# A nanobody on the helices and loops of a HEPN domain

A phenylalanine sits on a helix of the target, a HEPN domain-containing protein from Cyanophyceae, offering an oily ring amid several lysines. The binder is a 118-residue nanobody. All structures and binding effects described here come from prediction, not from laboratory tests.

Target sequence: MNKEQHNLLEKASQSLNAAEYLFKGGYNDFAVARAYYTMFYLASAILATEDLRFSKHSAVISFFGKEIIKTGKVPLKFHQYLKKSHDLRNLGDYGMPDAISCEETQTQITNAWEFLKFTQDYLGLNNTE

Starting nanobody: QVQLVESGGGLVQAGGSLRLSCVVSGSTFDFYVAGWYRQAPGKQRELVAAIDLDGSPFYVDSVKGRFTISKDNAKKTVYLQMNSLKPEDTADYFCNLDLDEYGDDDVWGQGTQVTVSS

Structure prediction before any mutation:
Amino acid sequence: MNKEQHNLLEKASQSLNAAEYLFKGGYNDFAVARAYYTMFYLASAILATEDLRFSKHSAVISFFGKEIIKTGKVPLKFHQYLKKSHDLRNLGDYGMPDAISCEETQTQITNAWEFLKFTQDYLGLNNTE
Amino acid sequence: QVQLVESGGGLVQAGGSLRLSCVVSGSTFDFYVAGWYRQAPGKQRELVAAIDLDGSPFYVDSVKGRFTISKDNAKKTVYLQMNSLKPEDTADYFCNLDLDEYGDDDVWGQGTQVTVSS
């Protein structure tokens, strides 16, 4: 795991901790946004293994699908998590207040923890050389 | 309905240049990410270059400094300028466009052959 990937994992961990804090405070829309950014940083860290890096959300999500998921390197569910969390972040940013339930917010945080654990193992395994 | 037509391939000597064009036809020209890929005989298809909606380019290391991706929205065309060509660049070159934000609805061209002689 190189320094770029380490920094992305650090950002993901900090974003996930912020999501839990915001969720405990009753701020579902903000919590979901932080859960999305957790997954965005994780996808970016995995893409960096293939020497791919993008600044735009659509490019990260698209090439994560094409270069990582469709090639069998990472389970499909994490692409589904990334896409769903992006949709919910948009709903929370531009939708009516309280559009996102506590149950959905908890689901996104749980998915982000699963993705984080997977990514730590994936990058640790790839960097044990 | 959306179709991609690549052109500009051919036979060229090492050190030469080619410009590939990917013309988009159909009802409307909109894409989130466009990419050029290549596939040599017996090899897996690989990304070469990409360009996003804002015009920000990406290149794989083997082509950095030699290839330039660009787009012309008025002509509905994505270009790949290939300079300092090497025999290792010999491949079929394909254009790909993402029609939705996530790349789940994408379209491919039929490809154009580039052959670089030593």

Residues are numbered sequentially along each chain, not by an antibody scheme. Every swap is made in the binder and judged against the reference, the best design so far.

## The binder's loops along target F63 and its neighbours

Does V33H/Y102H retain less affinity than the starting design? V33, in CDR1, rests against target A59 and F63. Y102, in CDR3, lies against target I61, K83, H86 and D87, hydrogen-bonding to the last two and the K83 backbone. Yes, predicted affinity is far lower, and no reliable pose emerges. Histidine may be too polar at 33 or too short at 102.

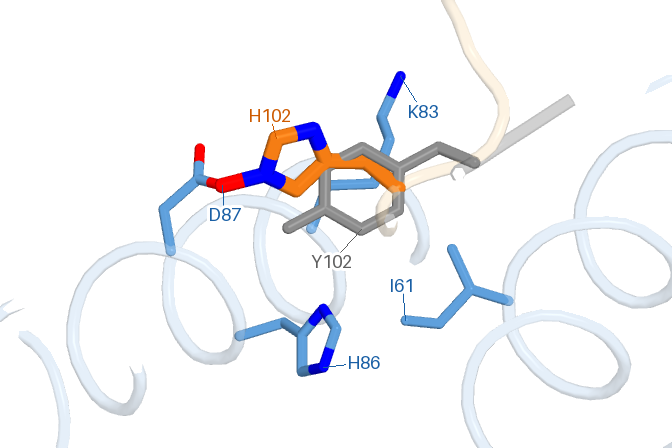
Y102H beside target I61, K83, H86 and D87, with the old side chain gray, the new one orange and target residues blue. Only one of the repeated predictions is pictured each time, with dashes for its possible hydrogen bonds; only those that persist from model to model count as bonds in the text.

Does Y32D/F58Y leave binding unchanged? Y32 has no stable target contact, while F58, in CDR2, leans on target L52 and F54. No, predicted binding goes down. D32 also makes no lasting contact, and Y58 meets target R53 and F54. So small a shift does not clearly explain the decline.

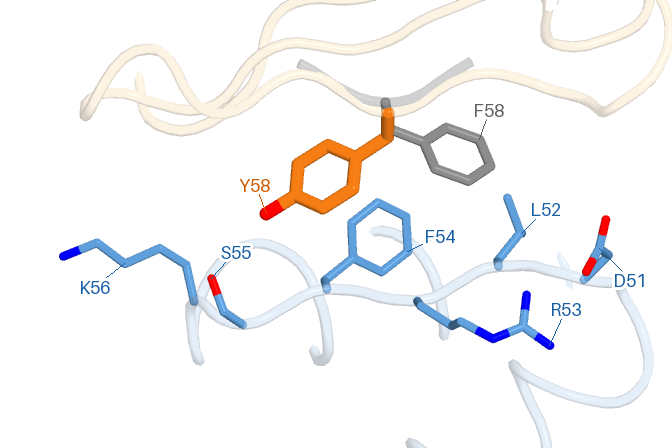
F58Y beside the target stretch from D51 to K56.

Does V33I/D54N improve binding? V33 touches target A59 and F63, and D54 forms a salt bridge with target K56. No, computed binding is about on a par, so the reference stays. I33 keeps both contacts, while N54 only grazes K56. Binder D52 takes over that salt bridge, which may compensate, and binder D106 switches from target K66 to K70.

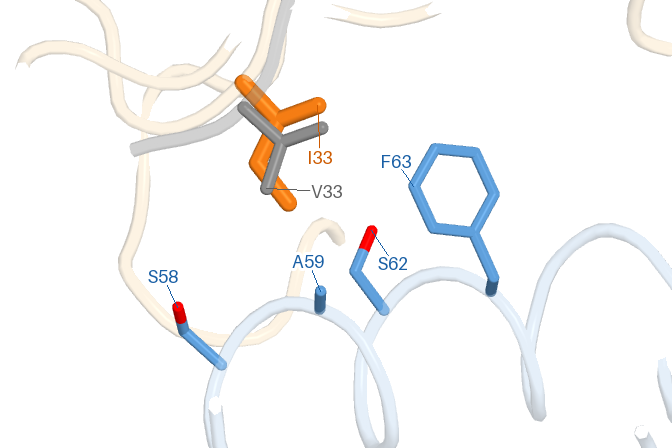
V33I beside target S58, A59, S62 and F63.

## The target's lysines and the groups facing them

Is it true that D54I/D98K would impair recognition? D54 pairs with target K56, while D98, in CDR3, pairs with target K66 and hydrogen-bonds to S62. True, recognition is predicted to suffer greatly, and the binder finds no dependable placement. Two acids are gone, and the new lysine would probably repel K66.

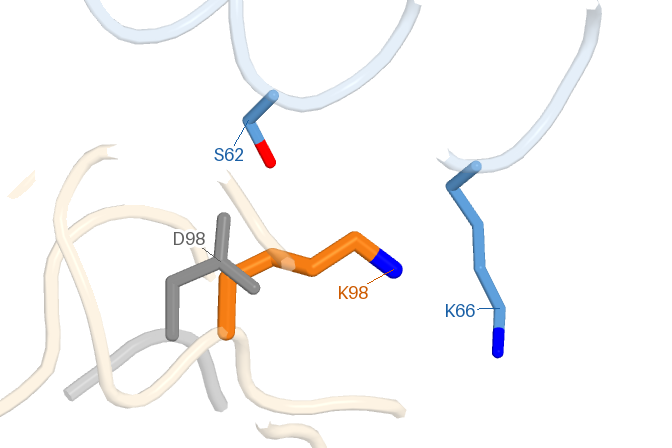
D98K beside target S62 and K66.

Is D98W/G103S harmful or helpful? D98 holds target S62 and K66, which G103 only brushes. The pair is predicted to be very harmful, leaving no trustworthy pose. Tryptophan is bulky and cannot form a salt bridge, and serine may restrict a bend that glycine allows. Either could be responsible.

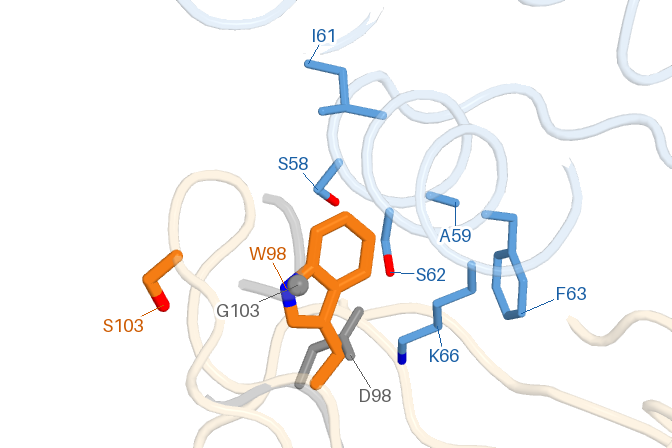
D98W/G103S laid onto the earlier design's pose, near target S62, F63 and K66.

Does N96H/Y102F hold the target less tightly? N96 hydrogen-bonds to target K66, and Y102 to target H86, D87 and the K83 backbone. Yes, the expected hold is much weaker, with no settled binding mode. Phenylalanine lacks the hydrogen-bonding hydroxyl of tyrosine, a plausible cost, though histidine may also fit poorly beside K66.

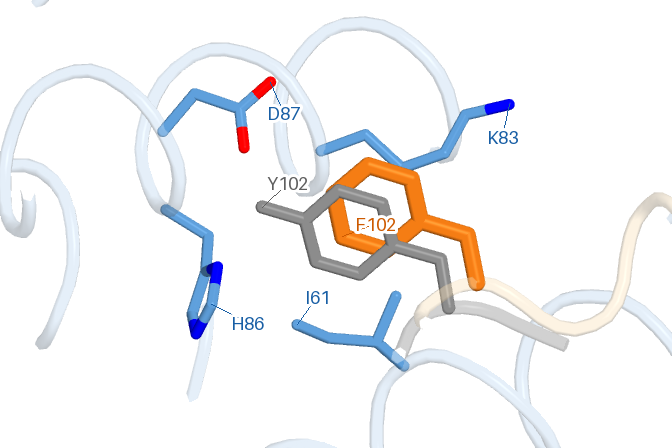
Y102F beside target I61, K83, H86 and D87.

Does binding stay the same with D52F/D106E? D52, in CDR2, hardly reaches target K56, while D106 lies against target K66 in a salt bridge. No, predicted binding goes up, and this design becomes the reference. F52 settles against target F54, K56, A59 and F63, and the longer E106 pairs with target K70.

The ring probably covers nonpolar surface that aspartate left unused, although the two swaps are not tested apart. The gain comes despite binder V33 losing target A59, binder A50 losing target F63, and Y102 losing its bond to the K83 backbone.

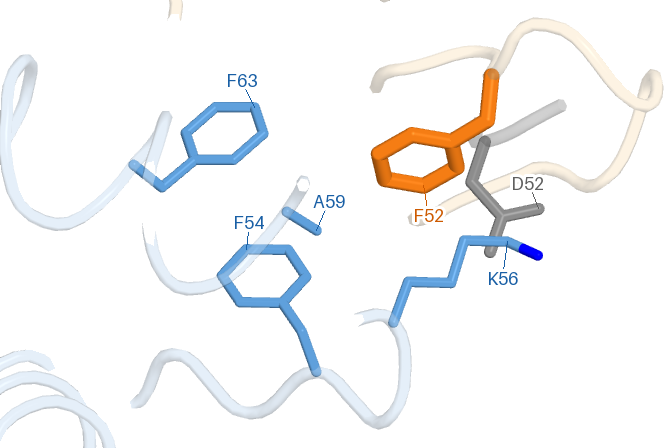
D52F beside target F54, K56, A59 and F63.

Does N96Y/G103S bind better than this reference? N96 now only skims target K66, and G103 lightly touches target S62 and K70. No, modelled binding declines steeply, and no credible pose remains. The slight original contacts explain little, but larger side chains may crowd the interface or reshape CDR3.

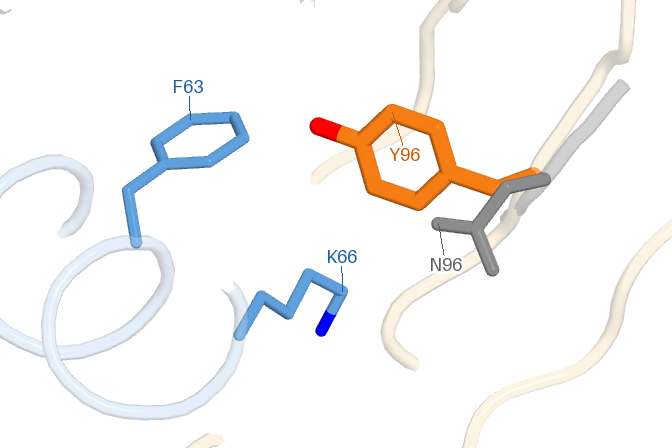
N96Y beside target F63 and K66.

## Target L52 and F54, and the binder's CDR3

Would V33I/F58Y impair recognition? V33 sits against target F63, and F58 against target L52 and F54. No, recognition is predicted to improve, and both swaps are carried into the new reference. I33 and Y58 keep the same partners, while binder F52 loses touch with target F63, so the contacts do not explain the gain. Each swap has appeared before without an improvement, which suggests that the surrounding residues matter.

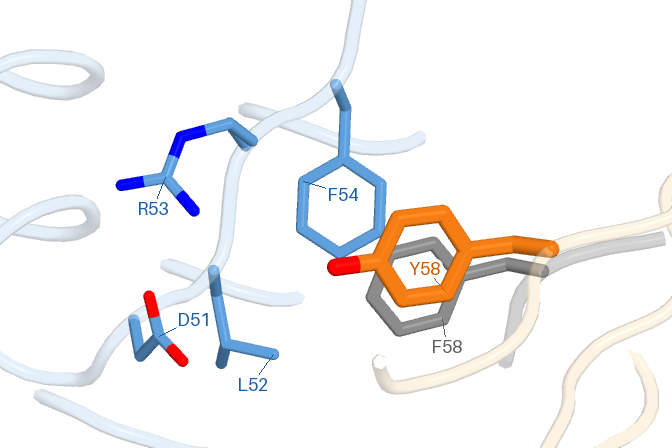
F58Y beside target D51, L52, R53 and F54.

Does Y58F/D104L help or harm the complex? Y58 rests on target L52 and F54, and D104 makes a salt bridge with target K83. In the prediction it does great harm. F58 keeps only F54, and L104 lies against target G65, K70 and H79.

Binder Y102 loses target H86, and binder E101 approaches the like-charged target D87. New hydrogen bonds, from binder Y37 to target K66 and from the Y102 backbone to target H79, do not make up the difference. Losing the salt bridge may let CDR3 slip.

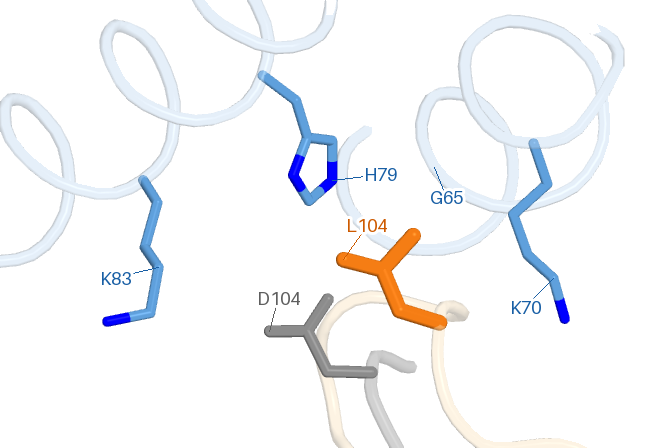
D104L beside target G65, K70, H79 and K83.

Does S56T/Y58L retain less affinity? S56 is at the fringe of target K56, while Y58 covers target L52 and F54. Yes, computed affinity is much lower. T56 now presses against K56, but L58 reaches only F54. Leucine may be too small to span both nonpolar residues, though threonine could share the blame.

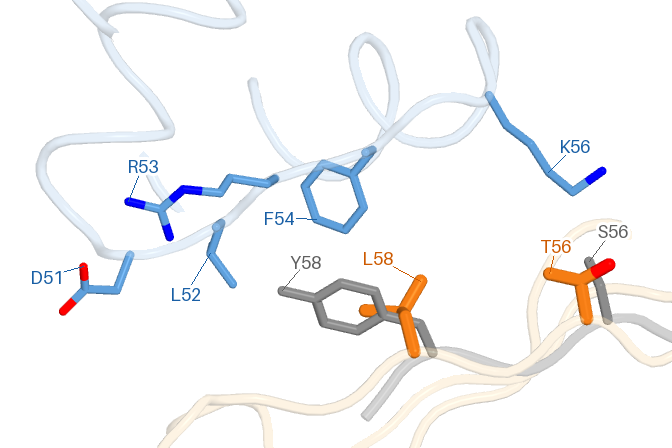
S56T/Y58L beside target L52, F54 and K56.

Does S56A/D98H leave binding as it is? S56 grazes target K56, and D98 bonds with target S62 and K66. No, predicted binding falls sharply. A56 remains marginal, while H98 touches K66 without either the salt bridge or the hydrogen bond. This fits a need for an acid at 98, although every replacement there comes with a second swap.

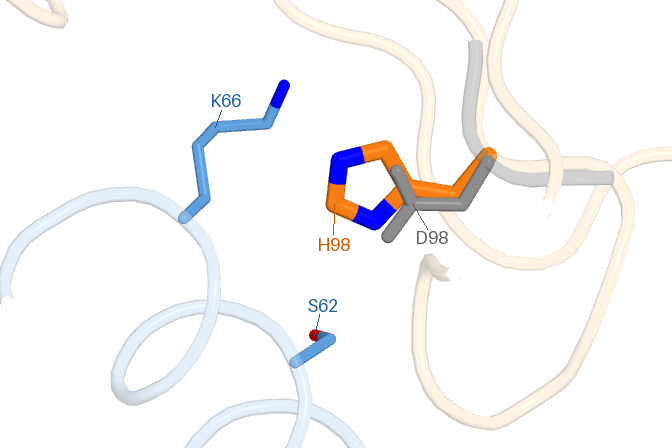
D98H beside target S62 and K66.

## Around target K83 and D87

Is binding improved by Y102G/D104S? Y102 lies along target I61, K83, H86 and D87, hydrogen-bonding to the last two, and D104 pairs with K83. No, binding is expected to be far weaker. G102 makes only glancing contacts, S104 offers K83 a hydrogen bond, and binder E101 gains contact with target S58. These are probably poor substitutes for a well-seated ring and a charge pair.

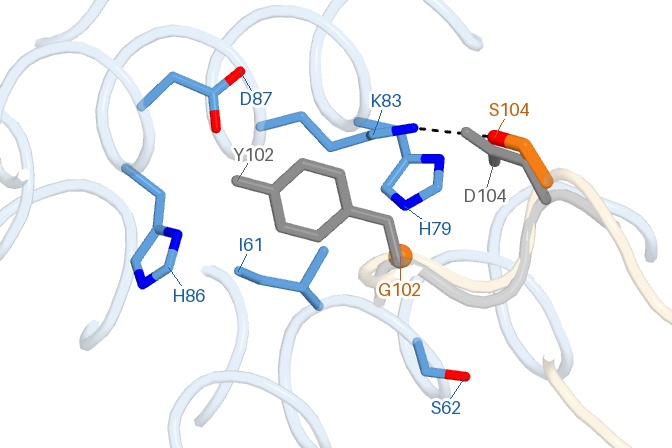
Y102G/D104S beside target I61, K83, H86 and D87.

Is recognition impaired by Y32D/E101K? Y32 has no persistent partner, and E101 just brushes target S58 and H86. No, predicted recognition stays about steady, and the reference is kept. D32 still lacks a partner, while K101 forms a salt bridge with target D87. An exposed charge pair may gain little over contact with water, or the two swaps may offset each other.

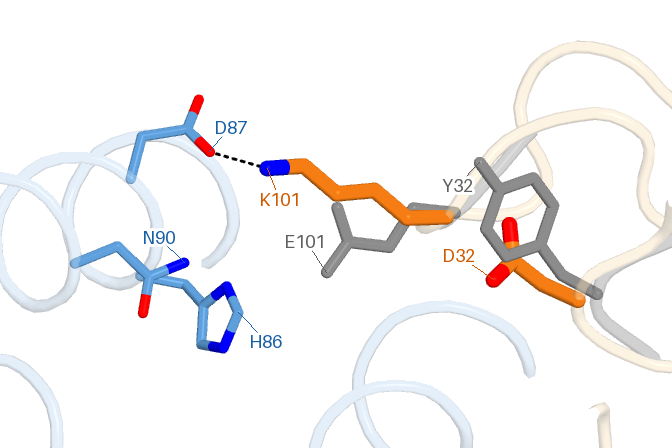
Y32D/E101K, with target H86, D87 and N90 drawn.

Is D104T/E106F helpful or harmful? D104 pairs with target K83, while E106 lies against target K66 and pairs with K70. It is predicted to be harmful. T104 still touches K83 and F106 touches K70, but both salt bridges are gone. These lysines appear to prefer an opposite charge to simple contact.

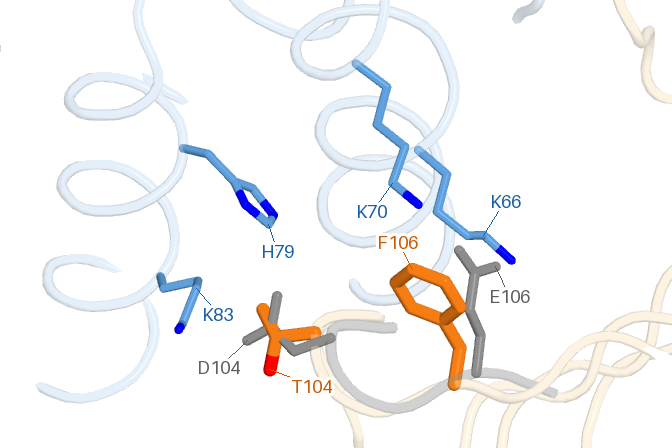
D104T/E106F beside target K66, K70, H79 and K83.

## The whole interface

The best design carries V33I/D52F/F58Y/D106E. It is predicted to bind far better than the start, with moderate confidence in its modelled interface.

Final nanobody: QVQLVESGGGLVQAGGSLRLSCVVSGSTFDFYIAGWYRQAPGKQRELVAAIFLDGSPYYVDSVKGRFTISKDNAKKTVYLQMNSLKPEDTADYFCNLDLDEYGDDEVWGQGTQVTVSS

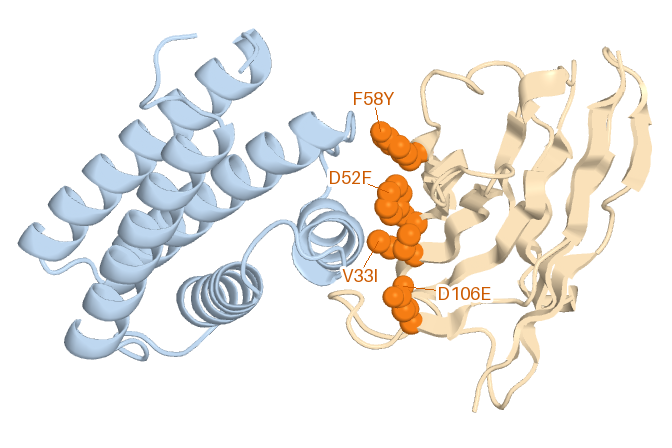
The final complex, with the target pale blue, the binder pale orange and the side chains that differ from the start as orange spheres.

What does this target want from a binder? Since all swaps come in pairs, the preferences at single positions are inferences.

On the nonpolar patch, the predictions favor phenylalanine at binder 52 against target F54, K56 and A59, and an aromatic ring at 58 across target L52 and F54. Isoleucine at 33 and the framework's L47 cover target F63. Further along, they favor tyrosine at 102, whose ring lies against the target and whose hydroxyl can bond with target H86 and D87.

They also favor acids facing the lysines: binder D98 for target K66, D104 for K83 and E106 for K70. Binder D54 pairs with target K56, though asparagine is tolerated there in a design where another acid takes over.

The predictions argue against removing the acids at 98, 104 and 106, replacing Y102, putting leucine at 58, or enlarging N96 and G103. An extra salt bridge at the rim, as from binder 101, brings no evident predicted gain.